An arginine on a helix of the target, a DsrE/DsrF-like family protein from Actinomycetes, meets both chains of the starting antibody Fv. Around it lie more arginines and a leucine that offers a nonpolar surface.

Target sequence: MATTMERRMWDLLLILTAAPHSSDVVTSALRLSQAVLDNGGSVRVWACGYATMMTQDTFGDTKLPNTRDPEGHYPSPSAIVQRMIADGQGRFAWIGCTACTEERGATHHIPQVRHRSPLRLAATVAGAKQTLYLGGA

Starting design: VH: QITLKESGPTLVKPTQTLTLTCTFSGFSVSSAGVFASWIRQPPGKALEWLALIIDEDVRRNNPSLKSRLTVTKDTSKNQVVLTMTNMDPVDTATYYCARDFDDRGFDYWGQGTLVTVSS VL: DIQMTQSPSSLSTSVGDRVTITCRASQGHEFELAWYQQKPGKAPKLLIYENDNLESGVASRFSGSGSGTDFTFTISSLQPEDVATYFCQQEYDLVFTFGQGTKLEIK

Here is the predicted structure of the unmutated complex.
Amino acid sequence: MATTMERRMWDLLLILTAAPHSSDVVTSALRLSQAVLDNGGSVRVWACGYATMMTQDTFGDTKLPNTRDPEGHYPSPSAIVQRMIADGQGRFAWIGCTACTEERGATHHIPQVRHRSPLRLAATVAGAKQTLYLGGA
Amino acid sequence: QITLKESGPTLVKPTQTLTLTCTFSGFSVSSAGVFASWIRQPPGKALEWLALIIDEDVRRNNPSLKSRLTVTKDTSKNQVVLTMTNMDPVDTATYYCARDFDDRGFDYWGQGTLVTVSS
Amino acid sequence: DIQMTQSPSSLSTSVGDRVTITCRASQGHEFELAWYQQKPGKAPKLLIYENDNLESGVASRFSGSGSGTDFTFTISSLQPEDVATYFCQQEYDLVFTFGQGTKLEIK
Repeated sequence: MATTMERRMWDLLLILTAAPHSSDVVTSALRLSQAVLDNGGSVRVWACGYATMMTQDTFGDTKLPNTRDPEGHYPSPSAIVQRMIADGQGRFAWIGCTACTEERGATHHIPQVRHRSPLRLAATVAGAKQTLYLGGA
Repeated sequence: QITLKESGPTLVKPTQTLTLTCTFSGFSVSSAGVFASWIRQPPGKALEWLALIIDEDVRRNNPSLKSRLTVTKDTSKNQVVLTMTNMDPVDTATYYCARDFDDRGFDYWGQGTLVTVSS
Repeated sequence: DIQMTQSPSSLSTSVGDRVTITCRASQGHEFELAWYQQKPGKAPKLLIYENDNLESGVASRFSGSGSGTDFTFTISSLQPEDVATYFCQQEYDLVFTFGQGTKLEIK
């Protein structure tokens, strides 16, 4: 054990509350995250509200057909997050809020996602150089 | 450099209230991300988490012990205090305080203090 | 309430052997597991946090794995100084539960 306190500082924390399929906010959050990663930075997401549903593994790689392109195959939100975590090599991470997850019955998630009590949010914010709140329904 | 130290009585009679103090050194108990917990271990038995305190107003108690436990924080003294009411011989155990920092498990523990409950 | 069941309760093996200890949770949910080493008369020492992350200063022969309800702690090559009791610990929404412990001895 080190004799001094050491703590990883993330370059960016995104607090995300938007539902995966009802808002351009999710797309913007993922694009911003990718841009930070491409520049060698680190990003951690705190998913709250309906955003906690994004990482459920019950959807897998298949979704309900897109009515505009019924023959198309579109990756699920959880598959996108899983890929970003793998490609980020420790520079991209995803935290789900336990309270929001339980309220919505989102009980099964990809194994790469961590879950934290909302009471740990302040500490999670303190662990980032910058925090952006990306809200919306 | 970081240490935690438990202090208080080592012998308590049944029905009395136990008060234990944990003093932090080398680190502020009020730092962001620091939760302080109390954990006990009866001789030869498993560890049992008792309670934690985050901020002065945010606490959690082990549900199995209900209202017997009170945890307070004195930031001016860098201390956390456990009060446990209605002690019984089955509460005989080594009592530890421990730090939970940034959700990395209990990374620093005090050396523990054995509390014996007997008449 | 979440119950953590460790297996085995005790284990005797030889220096250099691979040691495996398991913890099983009574319910499946998304929680974080930690593993601790405790020597007689001493406070527990954190070895593994968040299922599989090695704590700073801990020997690389220690590792953790698992998710859901089933978790494994491994010592790749047992050393004499590894004689101790090992505990798993789950945390979910700031409520903590320890396994009953596994006493590890050398033959």

The structures are predictions, and every change in binding is computed from them rather than measured. HC and LC mark the antibody's heavy and light chains, each numbered sequentially; residues without a chain label belong to the target.

That helical arginine, R120, initially forms salt bridges with HC D100 and HC D103 and rests against HC F35 and LC L94.

## HC position 101

F to W at HC position 101, in CDR-H3, is predicted to be harmless. The phenylalanine lies against M5 and R7, whereas the larger tryptophan keeps only R7. Extra aromatic surface brings no evident advantage, and the starting design remains the incumbent, the best design so far.

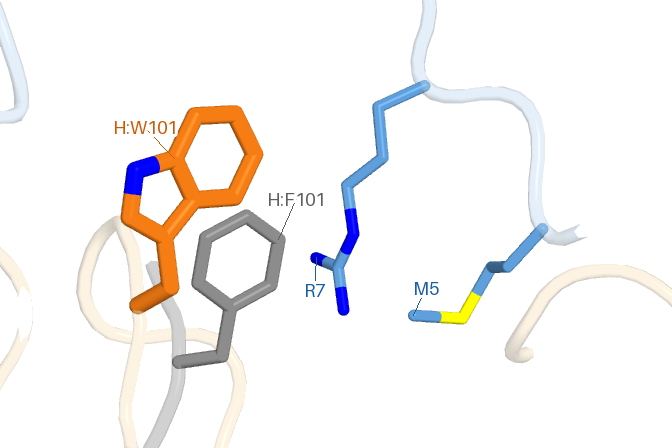
F to W at HC position 101, with the old side chain gray, the new one orange, and target residues M5 and R7 blue. Only one of the repeated predictions is pictured each time, with dashes for its possible hydrogen bonds; the text counts only contacts that most of the models share.

## HC positions 102 and 103

A mutant combining D to L at HC position 102 with D to Y at HC position 103 is expected to be a much weaker binder. Both aspartates form salt bridges with R116, and HC D103 also pairs with R120. The mutant cannot be placed reliably, so its contacts are unknown. Removing two negative charges beside these arginines is a plausible cause.

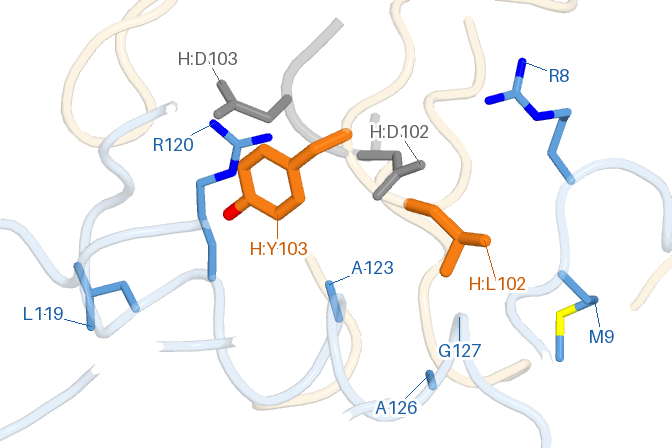
D to L at HC position 102 and D to Y at HC position 103, with target residues including L119, R120 and A123.

## HC positions 101 and 102

Predicted binding is about the same with F to D at HC position 101 and D to I at HC position 102. The new aspartate loses the ring's packing on M5 and only grazes R7. The isoleucine trades R7 and the R116 salt bridge for packing against R120, A123 and T124, while LC E32 picks up R116. Gains and losses appear to cancel, and the incumbent stays.

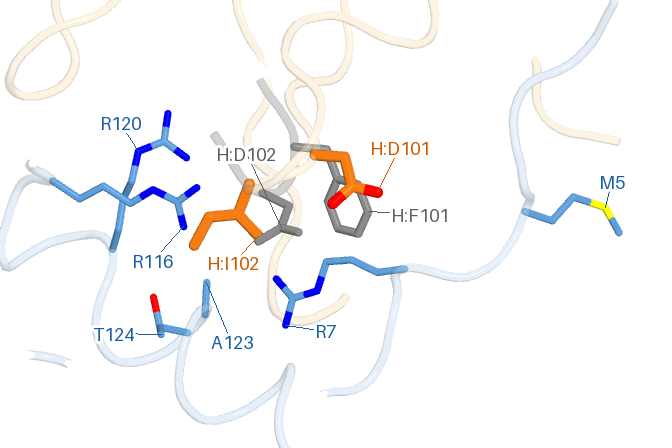
F to D at HC position 101 and D to I at HC position 102, with M5, R7, R116, R120, A123 and T124.

## HC position 108

Y to N at HC position 108 is predicted to be harmless and is not kept. Neither residue makes lasting contact from this end of CDR-H3, although the antibody shifts and loses some packing on M5 and L119.

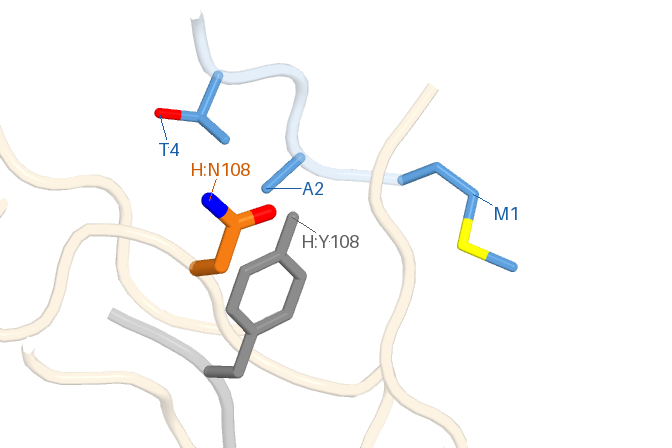
Y to N at HC position 108, with M1, A2 and T4.

## HC positions 54 and 108

Together, I to L at HC position 54 and Y to F at HC position 108 leave predicted binding essentially unchanged. In CDR-H2, the leucine loses the isoleucine's contact with L119, which thus seems dispensable. HC position 108 still has no steady partner. Neither substitution is retained.

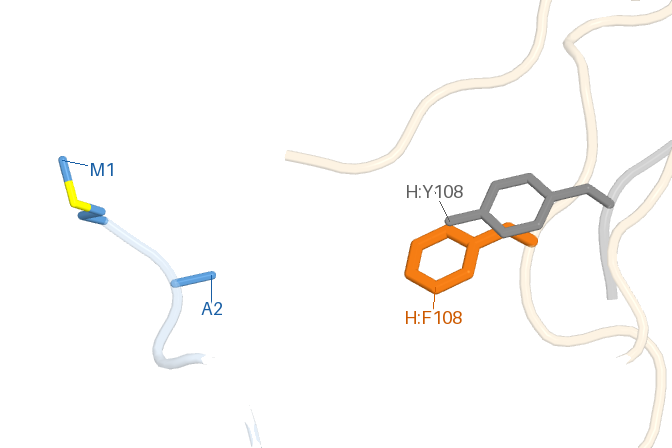
Y to F at HC position 108, with M1 and A2.

## HC positions 55 and 103

D to Y at HC position 55, paired with D to G at HC position 103, is predicted to strengthen binding. HC position 55 has no stable contact before or after. The glycine gives up salt bridges to R116 and R120, but LC E32 and LC E91, respectively, take them over. Removing a side chain may let the loop settle differently, though neither substitution can be credited alone. This mutant becomes the incumbent.

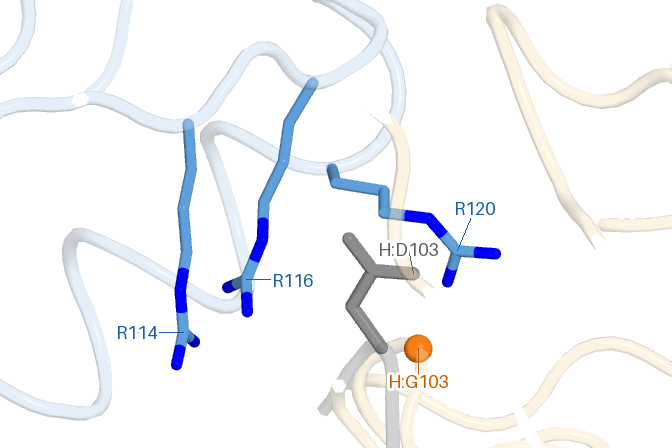
D to G at HC position 103, with R114, R116 and R120.

## LC position 96

F to M at LC position 96, in CDR-L3, is predicted to be harmful and is discarded. Both side chains merely brush R120, so the contacts do not explain the loss.

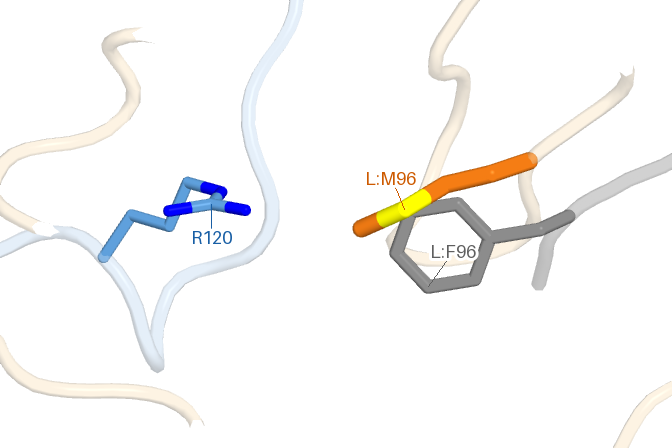
F to M at LC position 96, with R120.

## HC positions 100 and 104

With D to Y at HC position 100 and R to M at HC position 104, predicted binding is weaker. Tyrosine cannot keep the salt bridge to R120, although HC D102 forms one instead. Methionine loses the arginine's packing on M5 and its hydrogen bond to the E6 backbone. Either loss could contribute, and the incumbent stands.

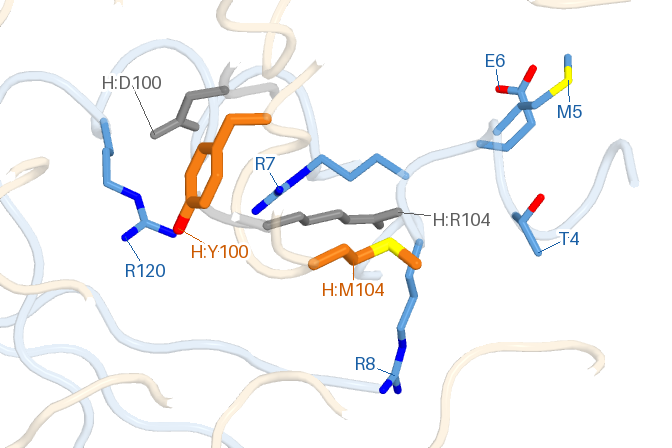
D to Y at HC position 100 and R to M at HC position 104, with target residues including M5, E6 and R120.

## HC position 104

R to V at HC position 104 is predicted to be harmless. Valine exchanges the M5 and E6 contacts for packing against R7, while HC D102 moves its salt bridge from R7 to R116 and HC D107 pairs with R7. The substitution is not kept, but it suggests that HC position 100 was the likelier problem in the preceding mutant.

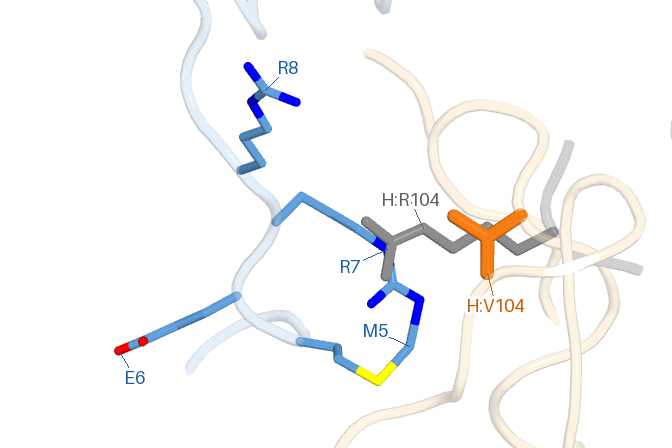
R to V at HC position 104, with M5, E6, R7 and R8.

## HC position 100

D to E at HC position 100 makes little difference to predicted binding. Glutamate is one methylene longer but carries the same charge and preserves the R120 salt bridge. The incumbent keeps its aspartate.

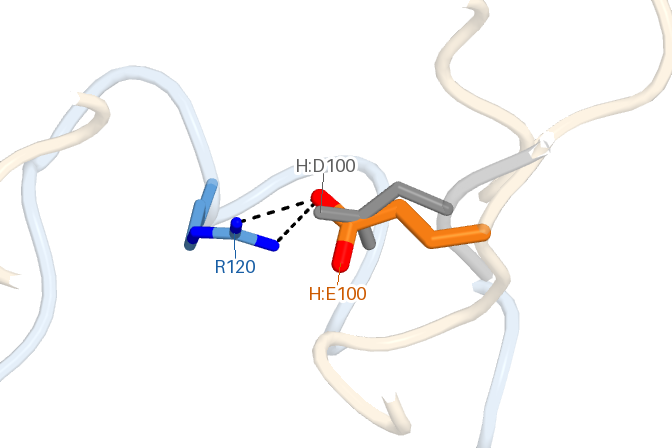
D to E at HC position 100, with R120 and the old binder overlaid on the new pose.

## LC position 32

E to N at LC position 32, in CDR-L1, is predicted to be helpful. The glutamate forms salt bridges with R114 and R116; the neutral asparagine instead hydrogen-bonds to the backbone of H115, between them on the strand. HC D102 gains a salt bridge and a backbone hydrogen bond with R116, although LC E91 releases R120. A short amide may fit this strand more closely while freeing R116 for another partner. This mutant is the new incumbent.

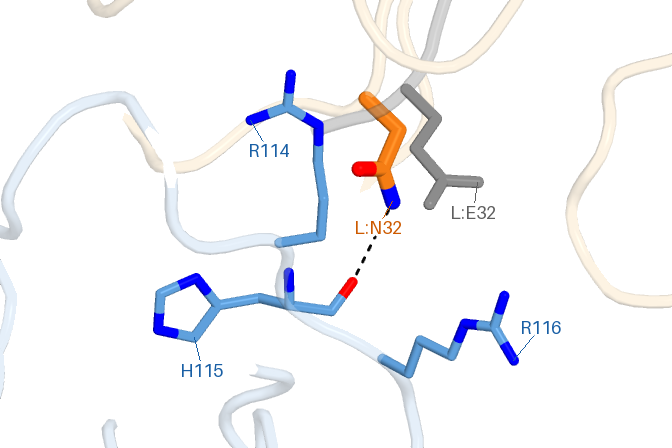
E to N at LC position 32, with R114, H115 and R116.

## HC position 33

Predicted binding holds steady with G to A at HC position 33, in CDR-H1. Glycine lightly touches R7 and A123, and alanine only A123. HC Y55 gains contacts with A122 and the L119 backbone, to no apparent benefit, so the glycine stays.

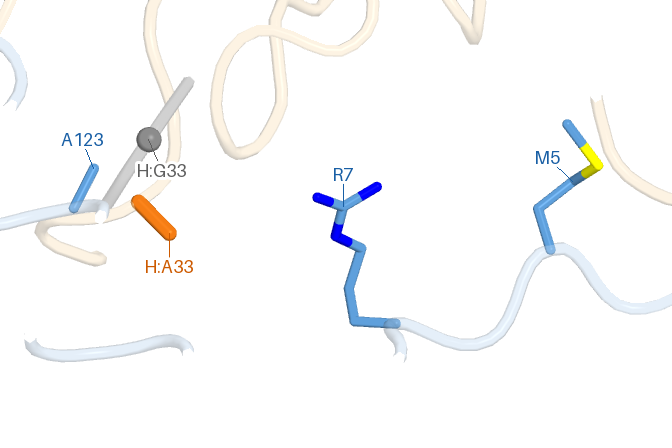
G to A at HC position 33, with M5, R7 and A123.

## HC position 55

The mutant with Y to F at HC position 55 is expected to bind about as well as the incumbent. Either ring just skims L119, suggesting that the hydroxyl contributes little. The tyrosine remains.

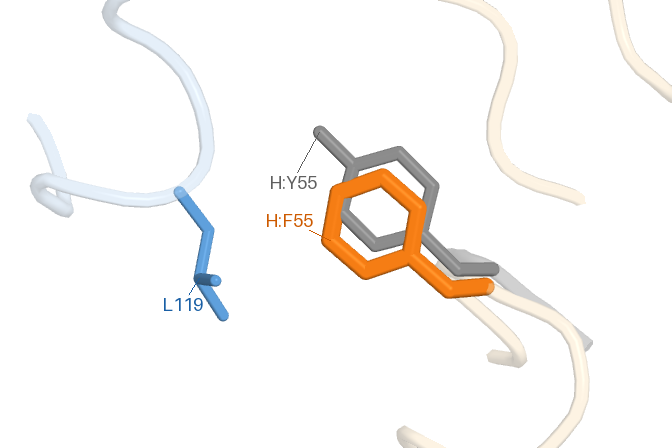
Y to F at HC position 55, with L119.

## HC position 34

V to I at HC position 34 is predicted to be harmless and is not adopted. Neither residue engages the target consistently, so the extra carbon probably has little to offer the interface.

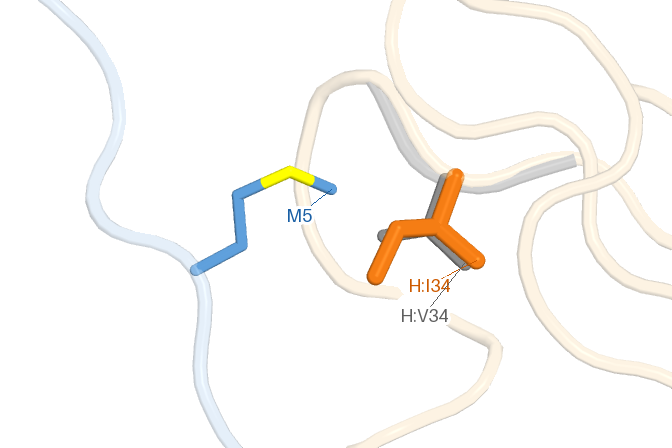
V to I at HC position 34, with M5.

## HC position 100 revisited

On its own, D to Y at HC position 100 is predicted to weaken binding greatly. The salt bridge to R120 gives way to a glancing contact, and renewed packing of HC I54 on L119 does not compensate. Since glutamate is tolerated here, lost charge is the likely cause, perhaps compounded by the ring's bulk. The incumbent is unchanged.

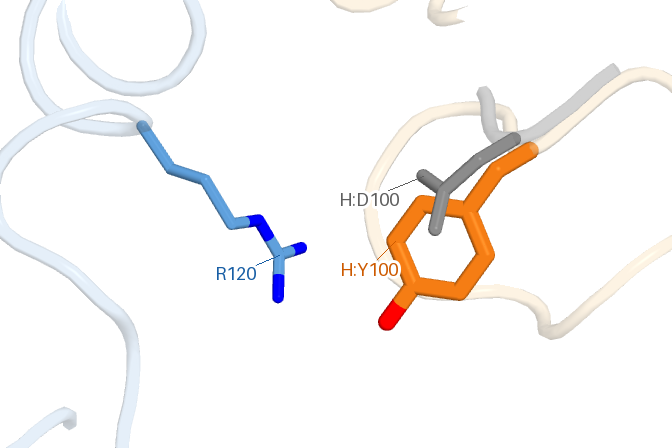
D to Y at HC position 100, with R120.

## What the predictions favor

The best design carries D to Y at HC position 55, D to G at HC position 103 and E to N at LC position 32. It is expected to be a much stronger binder than the starting design, and its interface is modelled with moderate confidence.

Final design: VH: QITLKESGPTLVKPTQTLTLTCTFSGFSVSSAGVFASWIRQPPGKALEWLALIIYEDVRRNNPSLKSRLTVTKDTSKNQVVLTMTNMDPVDTATYYCARDFDGRGFDYWGQGTLVTVSS VL: DIQMTQSPSSLSTSVGDRVTITCRASQGHEFNLAWYQQKPGKAPKLLIYENDNLESGVASRFSGSGSGTDFTFTISSLQPEDVATYFCQQEYDLVFTFGQGTKLEIK

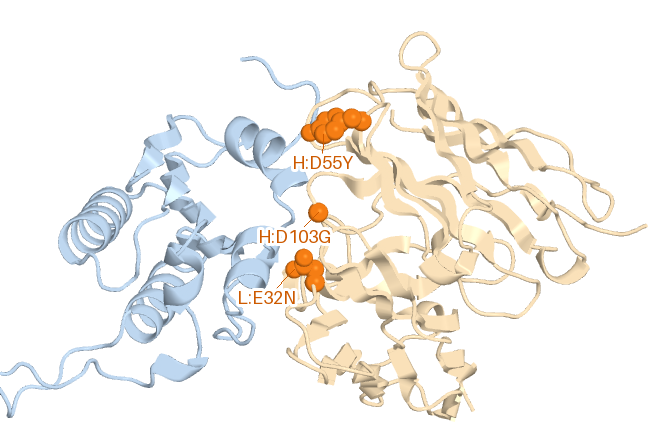
The final complex, with the target pale blue, the binder pale orange and the substituted side chains as orange spheres.

The predictions favor well-placed acids facing the target's arginines. The clearest case is aspartate or glutamate at HC position 100, opposite R120. In the final model, HC D102 and LC E50 also pair with R116, and LC D52 with R114. Yet some acids are replaceable: a neutral amide that reaches the strand backbone is preferred at LC position 32, and glycine at HC position 103 is favored in company with HC Y55.

Nonpolar side chains surround these charges, with HC F35 and LC L94 against R120, HC V58 and LC L94 against L119, and the more tolerant HC F101 against M5 and R7. The substitutions to avoid are tyrosine at HC position 100, bulky uncharged residues at HC positions 102 and 103 together, and methionine in place of LC F96.